Student: The target is a DUF4864 domain-containing protein from Alphaproteobacteria, possibly just one domain of it, and the binder is a nanobody.

Target sequence: MSRATLALLLMLASPLRAEVPAQARAAIEAVITAQIEAFRRDDGEAAYAFAADGVKALFPSVESFMRMVRSGYAPVYRPRDVRFAETVVENGEVVQRVLLVGPDGRAHLALYTMELQPDGSWKIAAVVLVTLPEAGA

Starting nanobody: QVQLVESGGGLVQAGGSLRLSCGASGTTGSIKFMGWYRQASGKQRELVASIFSFGFPNYADSVKGRFTISRDNAKNTVYLQMNSLKPEDTAVYYCKALIVDDERLFYYWGQGTQVTVSS

The predicted pose of the binder on its target:
């Protein structure tokens, strides 16, 4: 019994400029959206479940994780607006760029480092905020 | 080029103290996170302590109450004060930093500094 071998044409397979497939981008956006929604409900267990193992090593309890988020990540914890920008590969890491408006009305660029799991799901390995200049200032 | 340089390691007797430093050079970017990791012979690299640009120090259970992480923003340097050292603390200590430059995220590791705690 022979199995048919699917020849996968990698039209985007440049090791210097790999583009993230559309299906992966959609899955990544869903994970980030779900975590933000979990924060809105103060559902720490749900929000923590989206964190990768490296984050869980830093914050081994849901309570310590949520304290960190409330302490330093107000635009992620309570965004007024969320807009997904580019998904890129930088230094071998998948980074989702997200534009956020924080509770104070300031714009931020959030850089989400995404980690692909063995089961094909995505988890959040890091979030870094860059406060953007105010328009018209 | 961005470089992380650890210093302050060495040989110390159990119960003693050491202060590690990790300085970042070659960047105009903003350091968002710095962490100390260690790797003992035959073991996996493990988190020891970390601190964000907004503060919020964090520690592995095995070092809580003995180690203190702090940062000096003017020098782009993070410190690990290690008190009440035990032989189990013997390891190579590595610094890791997450740096944002030109709205791009970069990860860096230092080359490591040896800490040896004799009984």
């Amino acid at each position: 019994m022979s199995r048919a071998t699917l020849a996968l044409l990698l039209m985007l397979a440049s090791p210097l400029r790999a583009e993230v497939p559309a299906q992966a981008r959609a899955a990544i956006e869903a994970v980030i959206t779900a975590q933000i929604e979990a924060f809105r409900r103060d559902d720490g267990e749900a929000a923590y479940a989206f964190a990768a193992d490296g984050v869980k090593a830093l914050f081994p309890s849901v309570e310590s994780f949520m304290r960190m988020v409330r302490s330093g990540y107000a635009p992620v914890y309570r965004p007024r607006d969320v807009r997904f920008a580019e998904t890129v590969v930088e230094n071998g890491e998948v980074v989702q760029r997200v534009l956020l408006v924080g509770p104070d009305g300031r714009a931020h660029l959030a850089l989400y480092t995404m980690e692909l799991q063995p089961d094909g799901s995505w988890k959040i390995a890091a979030v870094v905020l860059v406060t953007l200049p105010e328009a018209g200032a | 080029q961005v470089q992380l340089v650890e210093s302050g390691g060495g040989l110390v007797q159990a119960g003693g103290s050491l202060r590690l430093s990790c300085g970042a050079s070659g960047t105009t970017g903003s350091i968002k996170f710095m962490g100390w990791y260690r790797q003992a012979s035959g073991k996996q690299r493990e988190l020891v302590a970390s601190i964000f640009s907004f503060g919020f120090p964090n520690y592995a259970d095995s070092v809580k109450g003995r180690f203190t992480i702090s940062r000096d923003n003017a020098k782009n340097t993070v410190y690990l004060q290690m008190n009440s050292l035990k032989p189990e603390d013997t390891a190579v200590y590595y610094c890791k930093a997450l740096i944002v430059d030109d709205e791009r995220l970069f990860y860096y590791w230092g080359q490591g500094t040896q800490v040896t705690v004799s009984s």

Where do they meet?

Tutor: The target's site spans a helix-and-loop region around Leu58, Phe59, Met68 and Tyr73, and strands carrying hydrophobic Leu111 and Val128 alongside charged Glu90, Glu93 and Arg97. Numbering is sequential along each chain, not by an antibody scheme. All structures and changes in binding here are predictions rather than measurements.

Student: What does the replacement p.Phe56Trp do in the binder's CDR2?

Tutor: It ranks far lower than the start, which remains our working design. Phe56 rests against the target's Phe59, Arg67, Met68 and Ser71. With tryptophan, the binder cannot be placed reliably, perhaps because the larger ring does not fit there.

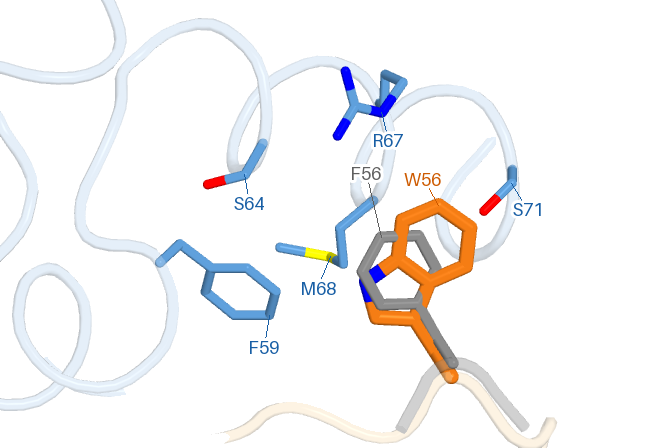
The replacement p.Phe56Trp, with the old side chain gray, the new one orange, and target Phe59, Arg67, Met68 and Ser71 blue. Each close-up shows one of several predicted models, with close polar atoms joined by dashes; the discussion ignores those that don't recur across predictions.

Student: What about p.Lys32Arg in CDR1 with p.Asp101Glu in CDR3?

Tutor: This variant ranks lower. Arginine keeps lysine's contact with target Val128 and its hydrogen bond to the Leu129 backbone, while neither acid at 101 steadily touches the target. Binder Phe106 gains contact with target Asn91, and binder Phe56 loses target Ser71. These shifts do not clearly explain the drop.

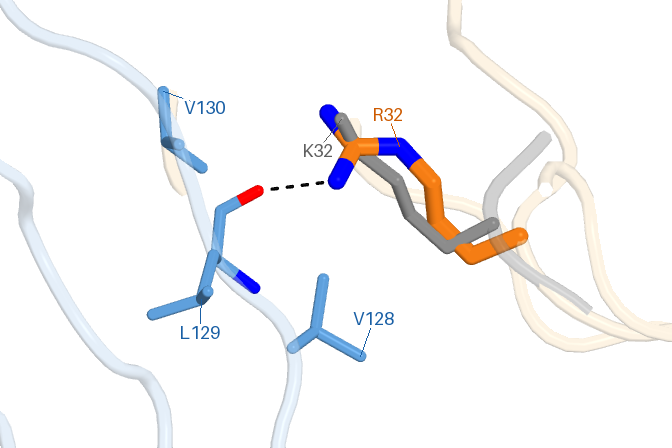
The replacement p.Lys32Arg beside target Val128, Leu129 and Val130.

Student: And p.Asn58Lys in CDR2 with p.Arg104Gly in CDR3?

Tutor: The pair ranks much lower. In the working design, Asn58 hydrogen-bonds to the backbone of target Leu58 and touches Phe59, while binder Arg104 forms a salt bridge with target Glu90. The variant has no dependable binding arrangement, and losing either interaction could be responsible.

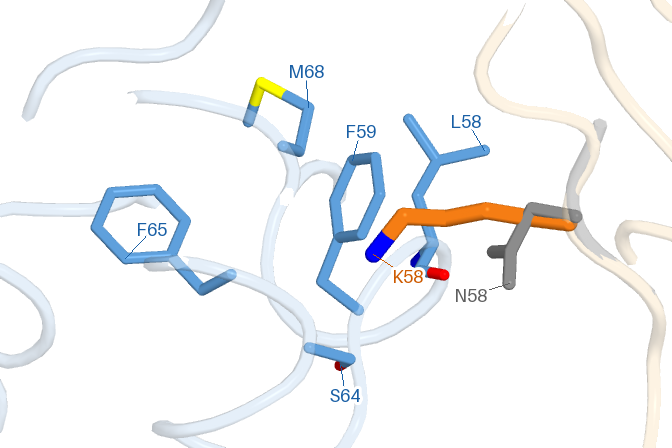
The replacement p.Asn58Lys, overlaid on the earlier design's pose, near target Leu58, Phe59 and Met68.

Student: How does p.Glu103Ala in CDR3 fare?

Tutor: It ranks lower. Glu103 makes a salt bridge and a backbone hydrogen bond with target Arg97, and leans on Leu109. The variant's placement is uncertain, but alanine cannot pair with a positive charge, which probably accounts for the loss.

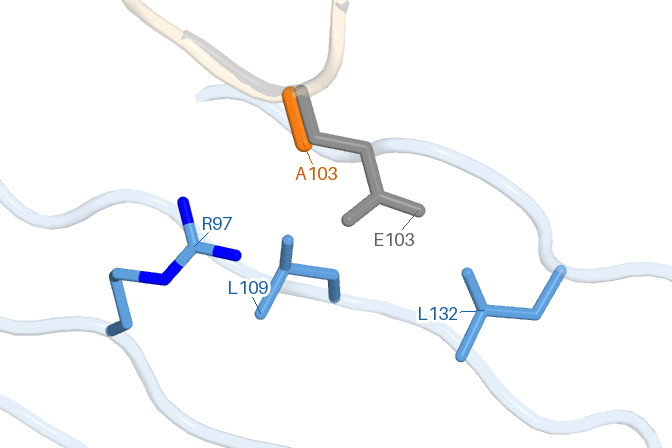
The replacement p.Glu103Ala with target Arg97, Leu109 and Leu132.

Student: What happens with p.Phe54Trp in CDR2 and p.Leu105Ile in CDR3?

Tutor: Together they rank far higher, and both enter the working design. Trp54 keeps phenylalanine's contacts with target Gly72 and Tyr73, and also touches and hydrogen-bonds to Ser71, plausibly through the ring NH that phenylalanine lacks. Ile105 still meets target Leu111 and Val128 but gives up a backbone hydrogen bond to Glu90. Binder Val100 also loses target Val130, and binder Tyr107 its hydrogen bond to target Thr113. The pair comes out ahead despite those losses, though neither replacement can be credited alone.

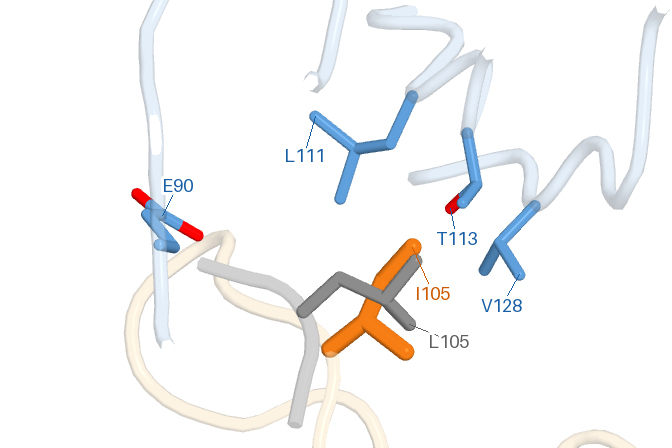
The replacement p.Leu105Ile among target Glu90, Leu111, Thr113 and Val128.

Student: From there, what about p.Lys32His with p.Trp54Phe?

Tutor: That ranks lower than the new working design. His32 retains contact with target Val128 and adds a hydrogen bond to Tyr73. Phe54 still lies against target Ser71, Gly72 and Tyr73, but without the bond to Ser71. That loss may matter, although histidine could also contribute.

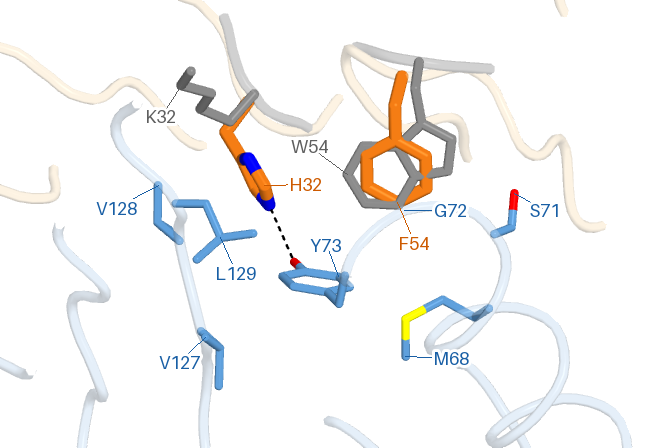
The replacements p.Trp54Phe and p.Lys32His near target Ser71, Gly72, Tyr73 and Val128.

Student: And p.Tyr107Arg in CDR3?

Tutor: The variant ranks higher and becomes the working design. Tyrosine merely touches target Glu93, whereas arginine forms a salt bridge with it, so complementary charge is the likely benefit. Nearby, binder Val100 gains target Leu111, while binder Ile105 loses target Val128.

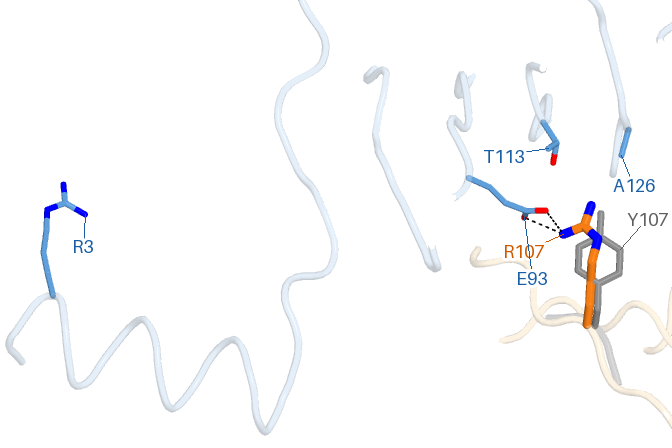
The replacement p.Tyr107Arg with target Glu93, Thr113 and Ala126.

Student: What if p.Trp54Phe accompanies p.Val100Leu in CDR3?

Tutor: The combination ranks lower. Position 54 again loses its hydrogen bond to target Ser71. In the working design, Val100 now reaches target Leu111, Val128 and Val130, but leucine misses Leu111. Binder Ile105 regains target Val128, while binder Glu103 loses its backbone hydrogen bond to target Arg97. Both variants restoring Phe54 fall behind, which suggests a preference for tryptophan without isolating it.

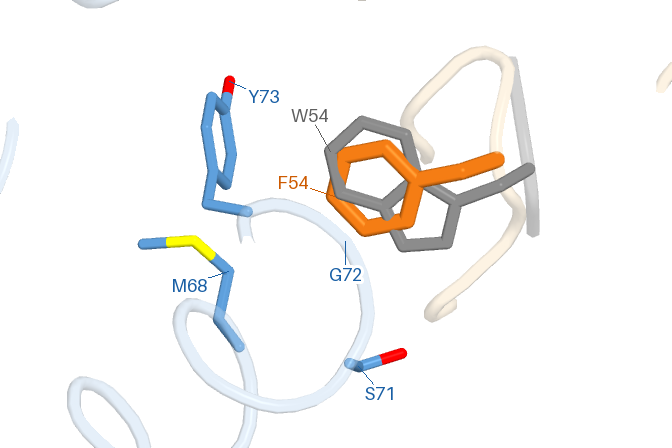
The replacement p.Trp54Phe beside target Met68, Ser71, Gly72 and Tyr73.

Student: How does p.Arg107Pro compare?

Tutor: Proline ranks far lower. The salt bridge to target Glu93 disappears, and proline makes no lasting contact. Binder Trp54 also loses packing against target Ser71, binder Leu98 leaves target Val128, and binder Ile105 trades target Leu111 for Val128. Besides removing the charge, proline may distort the backbone.

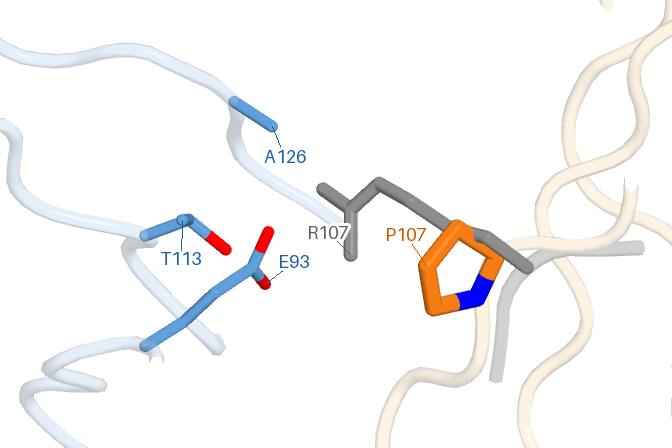
The replacement p.Arg107Pro near target Glu93, Thr113 and Ala126.

Student: What about p.Val100Ala with p.Phe106Leu, both in CDR3?

Tutor: They rank much lower. Where valine sits against target Leu111, Val128 and Val130, alanine only grazes Val128 and Val130. Position 106 just brushes target Asn91 with either side chain, and binder Ile105 regains target Val128. Lost hydrophobic packing at 100 seems the likelier cause, but the replacements are not tested separately.

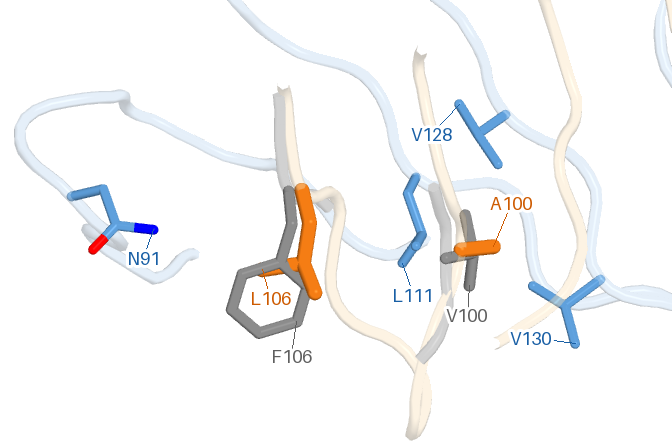
The replacements p.Val100Ala and p.Phe106Leu with target Asn91, Leu111, Val128 and Val130.

Student: And p.Arg104Trp?

Tutor: Tryptophan ranks lower here. Both side chains touch target Glu90, and Arg104 no longer shows its salt bridge in the working design. Its positive charge may still suit that acidic neighbour. The variant also loses the contact between binder Val100 and target Leu111.

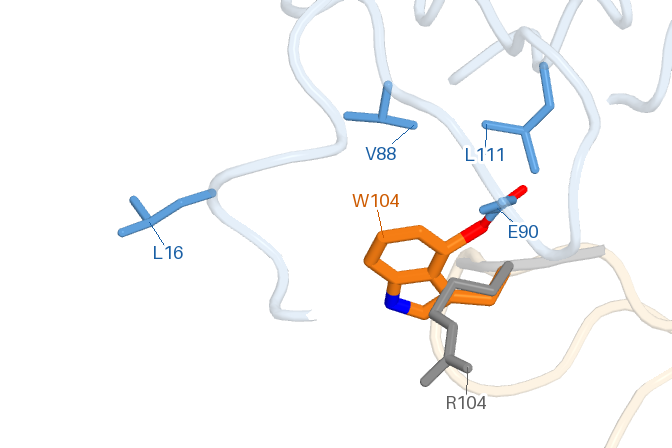
The replacement p.Arg104Trp near target Val88, Glu90 and Leu111.

Student: What comes of p.Phe33Gly in CDR1 with p.Phe52Ser in CDR2?

Tutor: This variant ranks far lower. Phe33 covers target Leu58, and Phe52 meets target Phe59 and Met68. Without those rings, no trustworthy arrangement emerges. Glycine and serine presumably offer too little nonpolar surface for this patch, though their separate effects are unknown.

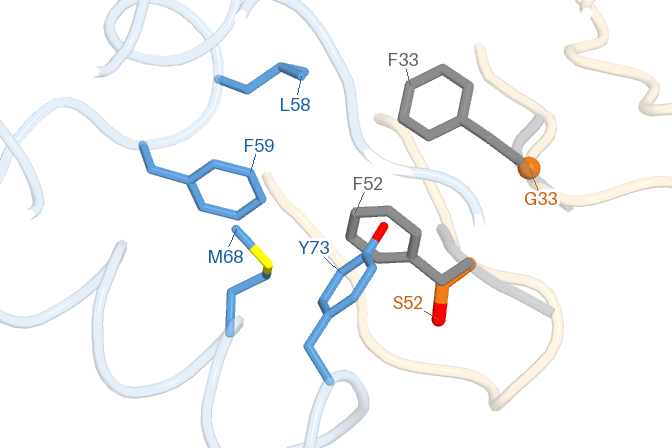
The replacements p.Phe52Ser and p.Phe33Gly, overlaid on the earlier design's pose, with target Leu58, Phe59, Met68 and Tyr73.

Student: How about p.Arg107Met?

Tutor: It ranks much lower. Methionine is long and flexible but uncharged, and no steady contact replaces the salt bridge to target Glu93. Target Val128 also loses binder Leu98 and gains binder Ile105. With tyrosine, proline and methionine all behind arginine, charge is the simplest shared explanation.

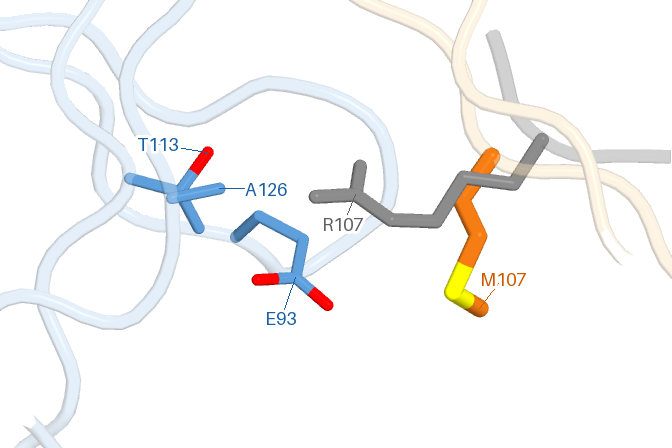
The replacement p.Arg107Met beside target Glu93, Thr113 and Ala126.

Student: What does p.Trp54Asn do?

Tutor: With asparagine, the design ranks far lower. Trp54 spreads across target Ser71, Gly72 and Tyr73 while hydrogen-bonding to Ser71, whereas the variant's position is unresolved. Asparagine can also donate a hydrogen bond, so the broad ring probably matters too.

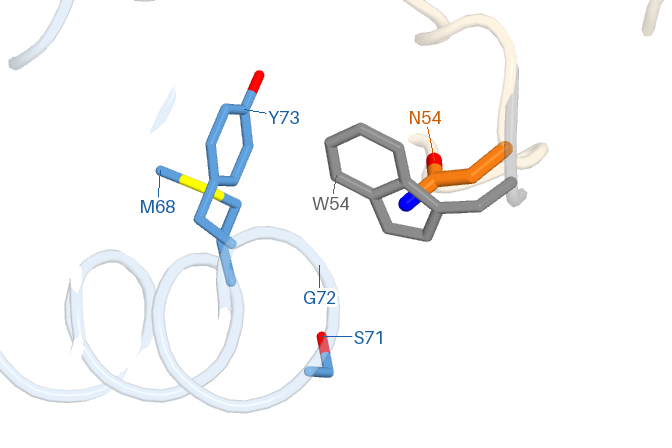
The replacement p.Trp54Asn with target Met68, Ser71, Gly72 and Tyr73.

Student: And p.Asn58Phe in CDR2 with p.Leu98Tyr in CDR3?

Tutor: That pair ranks far lower. Asn58 bonds to the backbone of target Leu58 and touches Phe59, while binder Leu98 meets target Val128. The variant cannot be positioned with confidence. Phenylalanine's side chain cannot make that hydrogen bond, and either new ring might crowd the interface.

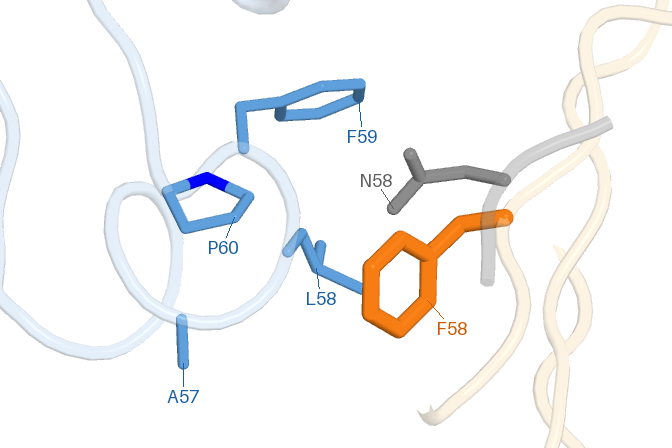
The replacement p.Asn58Phe near target Ala57, Leu58, Phe59 and Pro60.

Student: Which design comes out best overall?

Tutor: The one carrying p.Phe54Trp, p.Leu105Ile and p.Tyr107Arg. It ranks far higher than the start, and its interface is predicted with confidence.

Its sequence is: QVQLVESGGGLVQAGGSLRLSCGASGTTGSIKFMGWYRQASGKQRELVASIFSWGFPNYADSVKGRFTISRDNAKNTVYLQMNSLKPEDTAVYYCKALIVDDERIFRYWGQGTQVTVSS

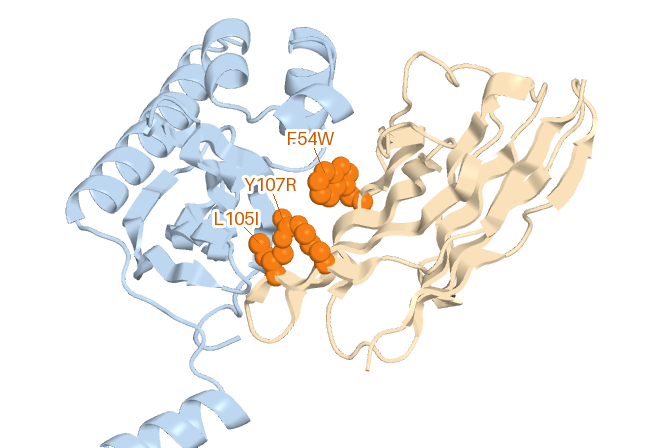
The whole final complex, with the target pale blue, the binder pale orange, and side chains that differ from the start as orange spheres.

Student: So what does this target want from a binder?

Tutor: Over the helix-and-loop region, the predictions favor aromatic binder residues: phenylalanines at 33, 52 and 56, and tryptophan at 54, offering both a broad face and a hydrogen bond to target Ser71. Binder Asn58 adds a polar link to the target's backbone.

Along the strands, they favor medium-sized aliphatic side chains, the binder's Leu98, Val100 and Ile105, over the target's Leu111, Val128 and Val130, with binder Lys32 retained beside them. Charges are best matched, with binder Glu103 facing target Arg97, Arg104 near target Glu90, and Arg107 paired with target Glu93.

They disfavor removing those charges, enlarging 56 to tryptophan, or shrinking 54 to asparagine. Small side chains at 33, 52 and 100, and bulkier ones at 58 and 98, also look unfavorable, though that evidence comes only from paired replacements.